Student: Which surface of the target, the TIR-like domain of the bacterial Thoeris protein ThsB, does this 93-residue minibinder cover?

Target: MARRVFFSFHYEEDINRSMTVRNSWVTRGKEAAGFIDKAEFEKVKRNGENAVYKWIDKQLEGTSVTVVLIGKETLNRQFVQYEIRKSIERGNAIIGIYIHNIRDVRTQRTSVKGNSHTVIGYYNDCTPMYFDSICDGLYDYSEDYGYYNLGSWIEKAAQKKGK

Starting binder: DDEVIKKMFKALRSLVRELKAAKKEEDAIDKAADEDEDDDARYRRRDKIEDRIFKLRQKIYKFSASFAQYLRTNGSSSRDMARLRRLMPDSLY

Predicted structure:
């Protein structure tokens, strides 16, 4: 069966840059989760925080790799942090891909590099868990030739997790 | 010391209350969204509240890490550590 990947990103800020990456993945006949259109996203949000968490849990079902598309504030957002934490609980491989150098097709602008050294959770002894310490790979889509390498990054991370 | 621990929990609960209030405000912005071709005013209000939520969460994380270290160093009960973990926001055990 095809590998199913969950894409985690900040919708309002980064949807267009994230579509560039996700579309390259699905064009190869692969499966993606975590994408919703604006109307569906707004509808889920209006039903409250728990509705969003339930939607995320459902989207993570059947996935083996989580790709965090790191924009300016992506790792600061509570839903992104929830997606990462649930991915850890599932045993998913987790990679980060900086997308700030992808030109937004609507605005024609790049953005600012996000901080991968952001607390996304705590260990049992309450010490902080940093994203850049737990991820299985950290890349820049533009500088690291992501159009060509995305597939290999995903498969390498999956292999590291023994899946 | 019990009095130090009591003061630290009081401070943490105060921060958690601020965070809950900010999240309620964010939820209200999302629920009040009307049809609009131009969302600039809504985006500015939402951006401000998202920034406040982030800063409050960072404060809580830093305070909780220091508090956890204090509890470990001072031989505090497992009850205090468990209570700390229950008060920490979002996605933490």
């Amino acid at each position: 069966m095809a590998r199913r990947v969950f894409f985690s990103f900040h919708y309002e800020e980064d949807i267009n840059r994230s579509m560039t990456v996700r579309n390259s993945w699905v064009t190869r006949g692969k499966e993606a989760a975590g994408f919703i259109d604006k109307a569906e996203f707004e509808k889920v949000k209006r039903n409250g925080e728990n509705a969003v968490y339930k939607w995320i849990d459902k989207q993570l079902e059947g996935t083996s790799v989580t790709v965090v598309l790191i924009g300016k504030e992506t790792l600061n957002r509570q839903f992104v942090q929830y997606e990462i934490r649930k991915s850890i609980e599932r045993g998913n491989a987790i990679i980060g891909i900086y997308i700030h150098n992808i030109r937004d097709v609507r605005t024609q602008r790049t953005s600012v590099k996000g901080n991968s050294h952001t607390v996304i959770g705590y260990y049992n002894d309450c010490t902080p868990m940093y994203f850049d310490s737990i991820c299985d790979g950290l890349y820049d889509y533009s500088e690291d030739y992501g159009y060509y390498n995305l597939g290999s990054w995903i498969e390498k991370a999956a292999q590291k997790k023994g899946k | 010391d019990d009095e130090v621990i009591k003061k630290m929990f009081k401070a943490l609960r105060s921060l958690v209350r601020e965070l809950k209030a900010a999240k309620k405000e964010e939820d209200a912005i999302d629920k009040a969204a009307d049809e609009d071709e131009d969302d600039d005013a809504r985006y500015r209000r939402r951006d401000k509240i998202e920034d406040r939520i982030f800063k409050l969460r960072q404060k809580i994380y830093k305070f909780s890490a220091s508090f956890a270290q204090y509890l470990r160093t001072n031989g505090s009960s497992s009850r205090d550590m468990a209570r700390l973990r229950r008060l920490m926001p979002d996605s933490l055990y």

Tutor: It covers several helices rich in charged residues, plus the strands and loops around target Y122. All structures and binding effects here are computed, with no experimental measurement behind them.

Student: With D90I, would the binder hold the target more firmly?

Tutor: No, less firmly, the prediction says, so the parent sequence stays. Binder D90 lies in a loop with no steady target contact, and the mutant has no reliable pose. The contacts don't explain the loss.

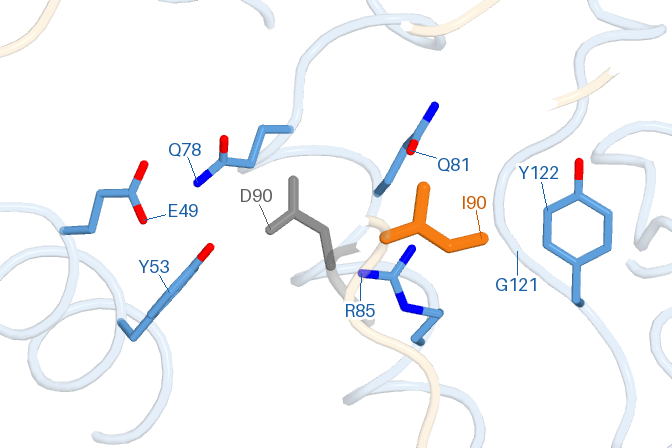
D90I near target R85 and Y122, with the old side chain gray, the new one orange and target residues blue in the close-ups. Each close-up shows one of several predicted models, with close polar atoms joined by dashes; only those that persist from model to model count as bonds in the text.

Student: Is the A65G mutant a stronger or weaker binder than the parent sequence?

Tutor: Stronger, as modelled, and the change is kept. In helix 2, alanine grazes target Y122 and C126, while glycine grazes C126 and P128. Binder Q58 now packs against target V119, and binder Y61 against G121, so removing the methyl may let the helix settle closer.

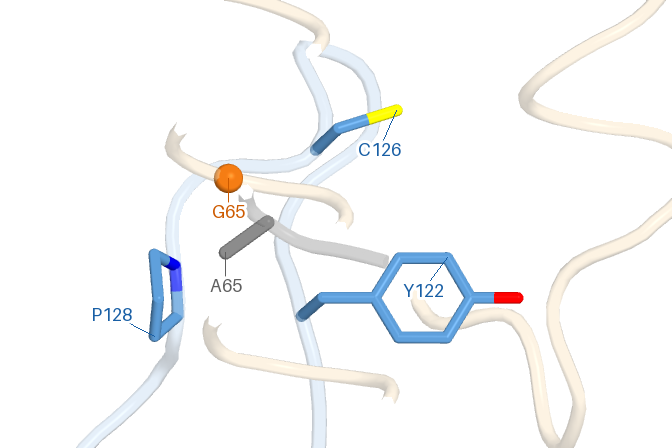
A65G with target Y122, C126 and P128.

Student: Is E50D+Y61R a weaker or stronger partner?

Tutor: Far weaker in the prediction, with no trustworthy pose, so it is dropped. In helix 2, E50 forms a salt bridge with target R77, and Y61 lies against target V119, G121 and Y122. Aspartate may fall short, and arginine may replace the ring poorly, but their effects can't be separated.

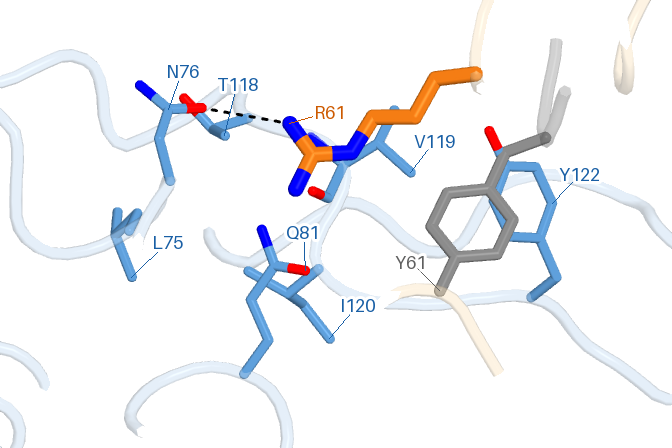
Y61R with target T118, V119, I120 and Y122.

Student: After A33G, does the binder bind more or less avidly?

Tutor: More avidly, by prediction, and the change carries forward. This loop position goes from no steady contact to brushing target R46. That hardly explains the gain, though glycine may let the loop bend more easily.

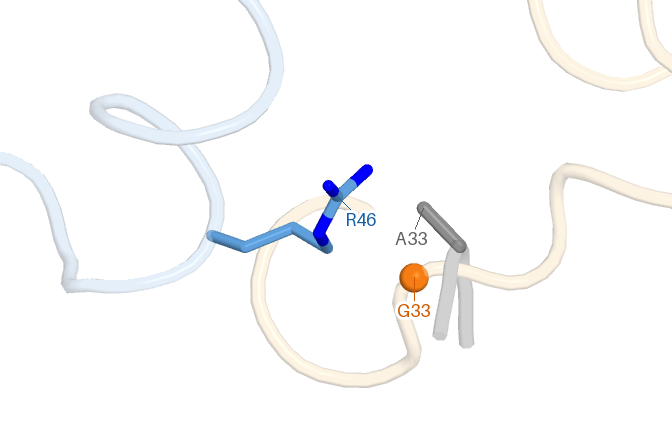
A33G with target R46.

Student: Would D30L+R46E give a firmer hold?

Tutor: Yes, a firmer one is predicted, and this becomes the parent sequence. In helix 1, D30 only skims target K45 and R46, whereas leucine packs against K45 and E49. In helix 2, the binder's R46 sits near the like-charged target K45, and glutamate makes a salt bridge there, despite nearby target E12 and E42. Either change could be responsible.

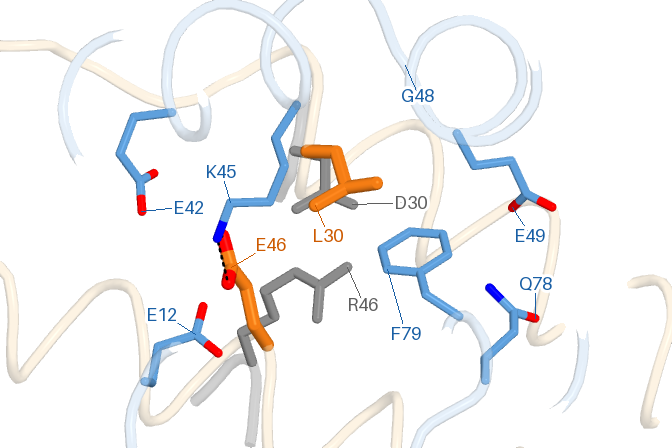
D30L+R46E with target E12, E42, K45 and E49.

Student: Is E50R+R85Y stronger or weaker than the parent sequence?

Tutor: Much weaker, as computed, and it is discarded. In the parent sequence, E50 hydrogen-bonds to the backbone of target Q78, and binder R85 in helix 3 rests on target N124. The mutant finds no convincing pose. A positive charge near target R77 is a plausible cause, but the tyrosine may contribute.

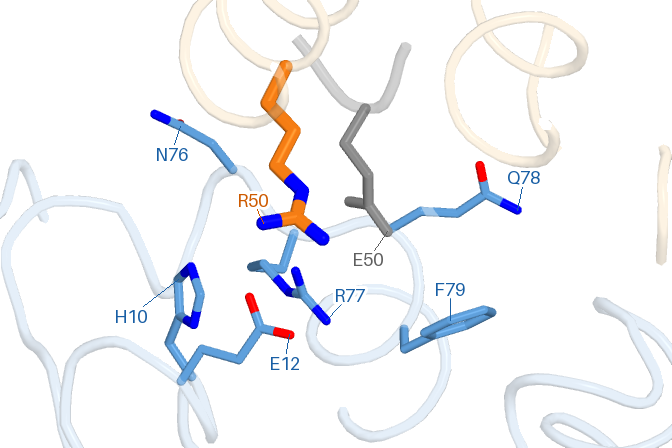
E50R with target N76, R77, Q78 and F79.

Student: Does L30I+E46S+P89L make a weaker or stronger partner?

Tutor: A far weaker one is predicted, so the parent sequence stands. Isoleucine only grazes target K45, where leucine packs against K45 and E49. Serine gives up the salt bridge to K45, and loop position 89 loses its backbone hydrogen bond to target Y122. Helix 1 loses other contacts too, and no single change can be blamed.

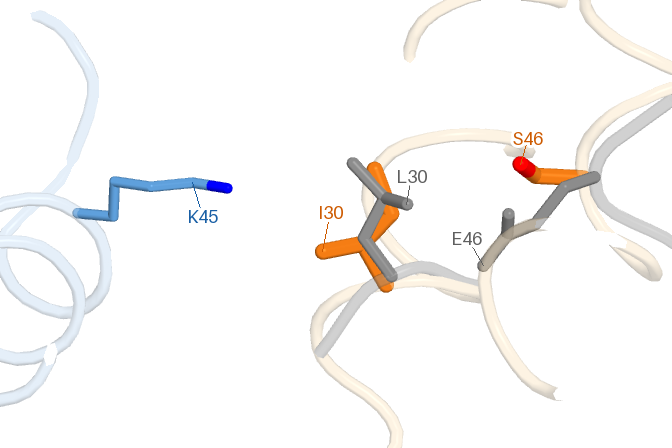
L30I+E46S with target K45, the old binder laid onto the new pose.

Student: After I53L, is binding more or less avid?

Tutor: Apparently neither. Predicted binding is unchanged, and I53 stays. Both side chains just reach target Q78 from helix 2, and contacts gained and lost elsewhere seem to balance.

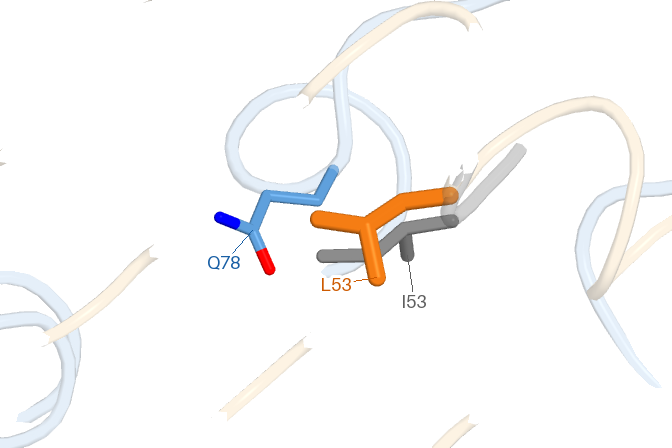
I53L with target Q78.

Student: Would A11G+K23H+E26S grip the target more firmly?

Tutor: Yes, according to the model, and all three helix 1 changes are kept. Position 11 has no steady contact either way. K23 has a salt bridge to target E49 and hydrogen bonds to Y53 and Q78, while histidine hydrogen-bonds to E49 and packs against it. Serine keeps E26's hydrogen bond to Q78 and turns repulsion from E49 into another. Less acid beside E49 probably helps, though no mutant isolates that.

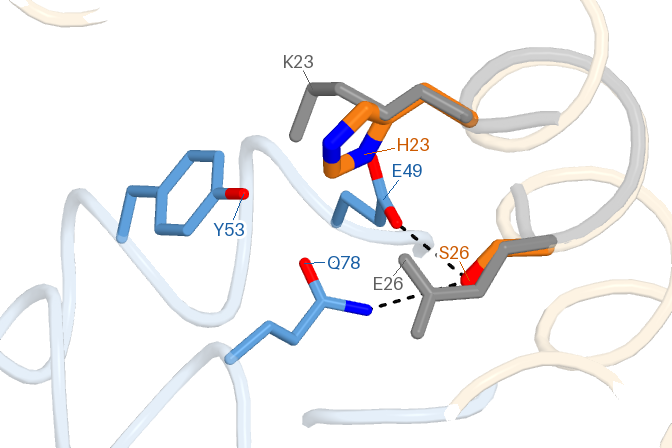
K23H+E26S with target E49, Y53 and Q78.

Student: Is F54W+R57E the stronger or weaker binder?

Tutor: Weaker, as predicted, so neither helix 2 change stays. Tryptophan retains phenylalanine's packing on target N76 and T118 and adds a hydrogen bond to N76. Glutamate removes the repulsion between binder R57 and target R85 but only brushes Q81. Both look harmless locally, so the cause is unclear, although binder D90 stops packing against target R85.

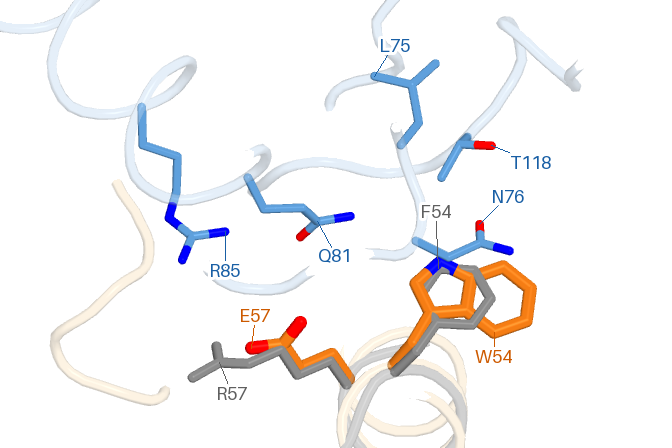
F54W+R57E with target N76, Q81, R85 and T118.

Student: Is R72K a weaker or stronger partner?

Tutor: Apparently neither, in the prediction, so R72 remains. From helix 2, arginine hydrogen-bonds to the backbone of target D125, while lysine forms a salt bridge with that residue. Either base seems to serve.

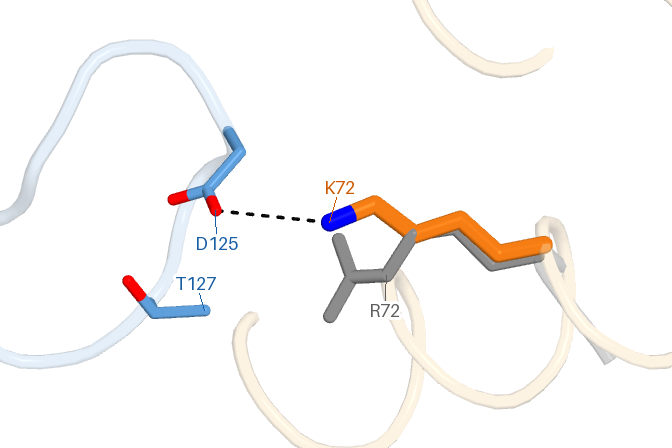
R72K with target D125 and T127.

Student: After Y93N, does it bind more or less avidly?

Tutor: Computed binding looks unchanged, and Y93 stays. This terminal tyrosine only skims target I88 and N124, and asparagine makes no steady contact, so there seems little to lose.

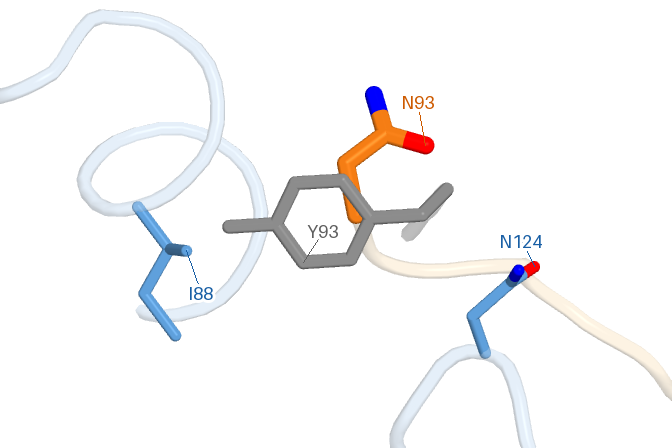
Y93N with target I88 and N124.

Student: Would Y43R+S64A hold on more firmly?

Tutor: No, about as firmly as before, by prediction, and neither helix 2 change is adopted. Y43 packs against target E12 and hydrogen-bonds to E42. Arginine bridges to E12 but sits near target K38, which loses its salt bridge with binder D39, so the effects may cancel. Position 64 grazes target C126 either way.

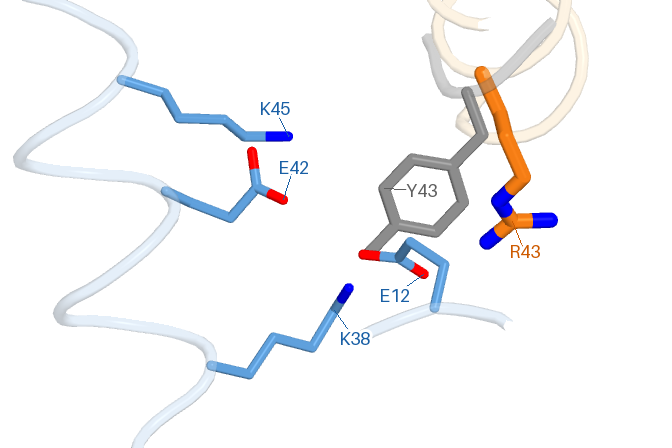
Y43R with target E12, K38 and E42.

Student: Is R42F+Q58D+R85Q stronger or weaker?

Tutor: Neither. It is modelled about on par with the parent sequence, which stays. In helix 2, position 42 loses its salt bridge to target E42, and position 58 its hydrogen bond to the backbone of target V119. Glutamine 85 preserves the hydrogen bond to target N124's backbone. The lost bonds may be dispensable, or offset as binder E46 escapes repulsion from target E42.

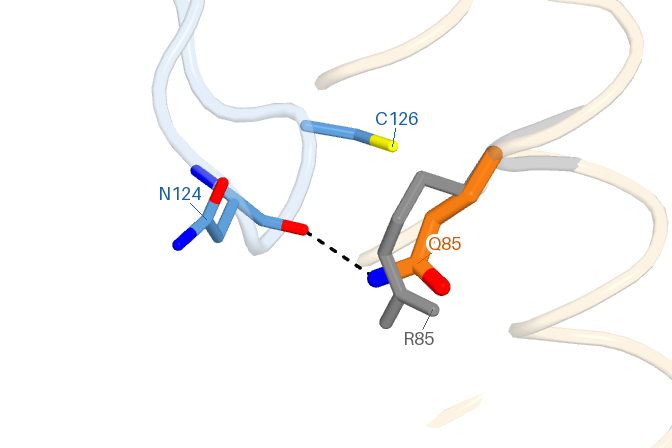
R85Q with target N124 and C126.

Student: Is D27P+E35S+Y43R a weaker or stronger partner?

Tutor: Much weaker, the prediction indicates, and it is set aside. Proline loses D27's hydrogen bond to the backbone of target E49 and may distort helix 1, where H23 and L30 lose packing. Serine removes loop residue E35's salt bridge to target R46, and R43 now pairs with target E13. Since Y43R is tolerated alongside S64A, the other changes are likelier causes.

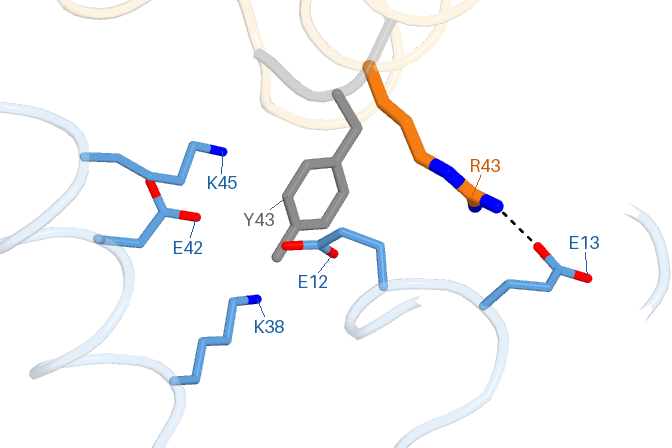
Y43R with target E12, E13, K38 and E42.

Student: After G33S+F54L+R72K, is binding more or less avid?

Tutor: Less avid, as computed, so the parent sequence is retained. Serine packs against target R46, which glycine only brushes. Leucine keeps F54's contact with target N76 but loses T118, and lysine again bridges to target D125. R72K alone is neutral, which points to the smaller side chain at 54 or the loss of glycine at 33.

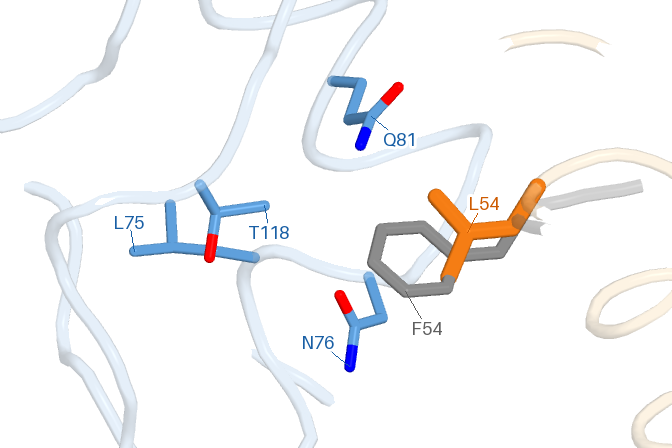
F54L with target N76 and T118.

Student: Which design is best overall?

Tutor: The one carrying A11G+K23H+E26S+D30L+A33G+R46E+A65G. It is predicted to bind far better than the start, with a confidently modelled interface.

Final binder: DDEVIKKMFKGLRSLVRELKAAHKESDAILKAGDEDEDDDARYRREDKIEDRIFKLRQKIYKFSGSFAQYLRTNGSSSRDMARLRRLMPDSLY

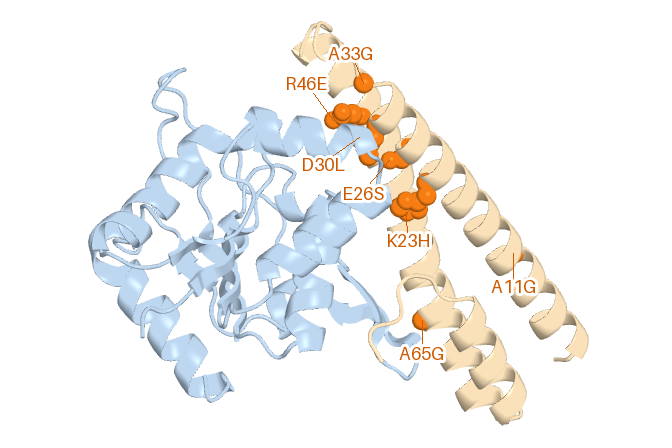
The final complex, with the target pale blue, the binder pale orange and side chains that differ from the start as orange spheres.

Student: What does this target want from a binder?

Tutor: The predictions favor neutral hydrogen-bonding side chains at binder 23 and 26 beside target E49, and leucine at 30 against target K45 and E49. They favor glutamates at 35, 46 and 50, facing target R46, K45 and R77 respectively. Aromatic rings suit the other patches, with F54 on target N76 and T118, and Y61 on target V119, G121 and Y122. Most of these preferences are inferred from combined changes, whereas glycine at 33 and at 65 each helps alone.

Binder positions 43, 53, 72 and 93 tolerate the substitutions tried. The predictions argue against isoleucine at 90 and, less certainly, against proline at 27, shortening or reversing the charge of E50, and replacing F54 or Y61.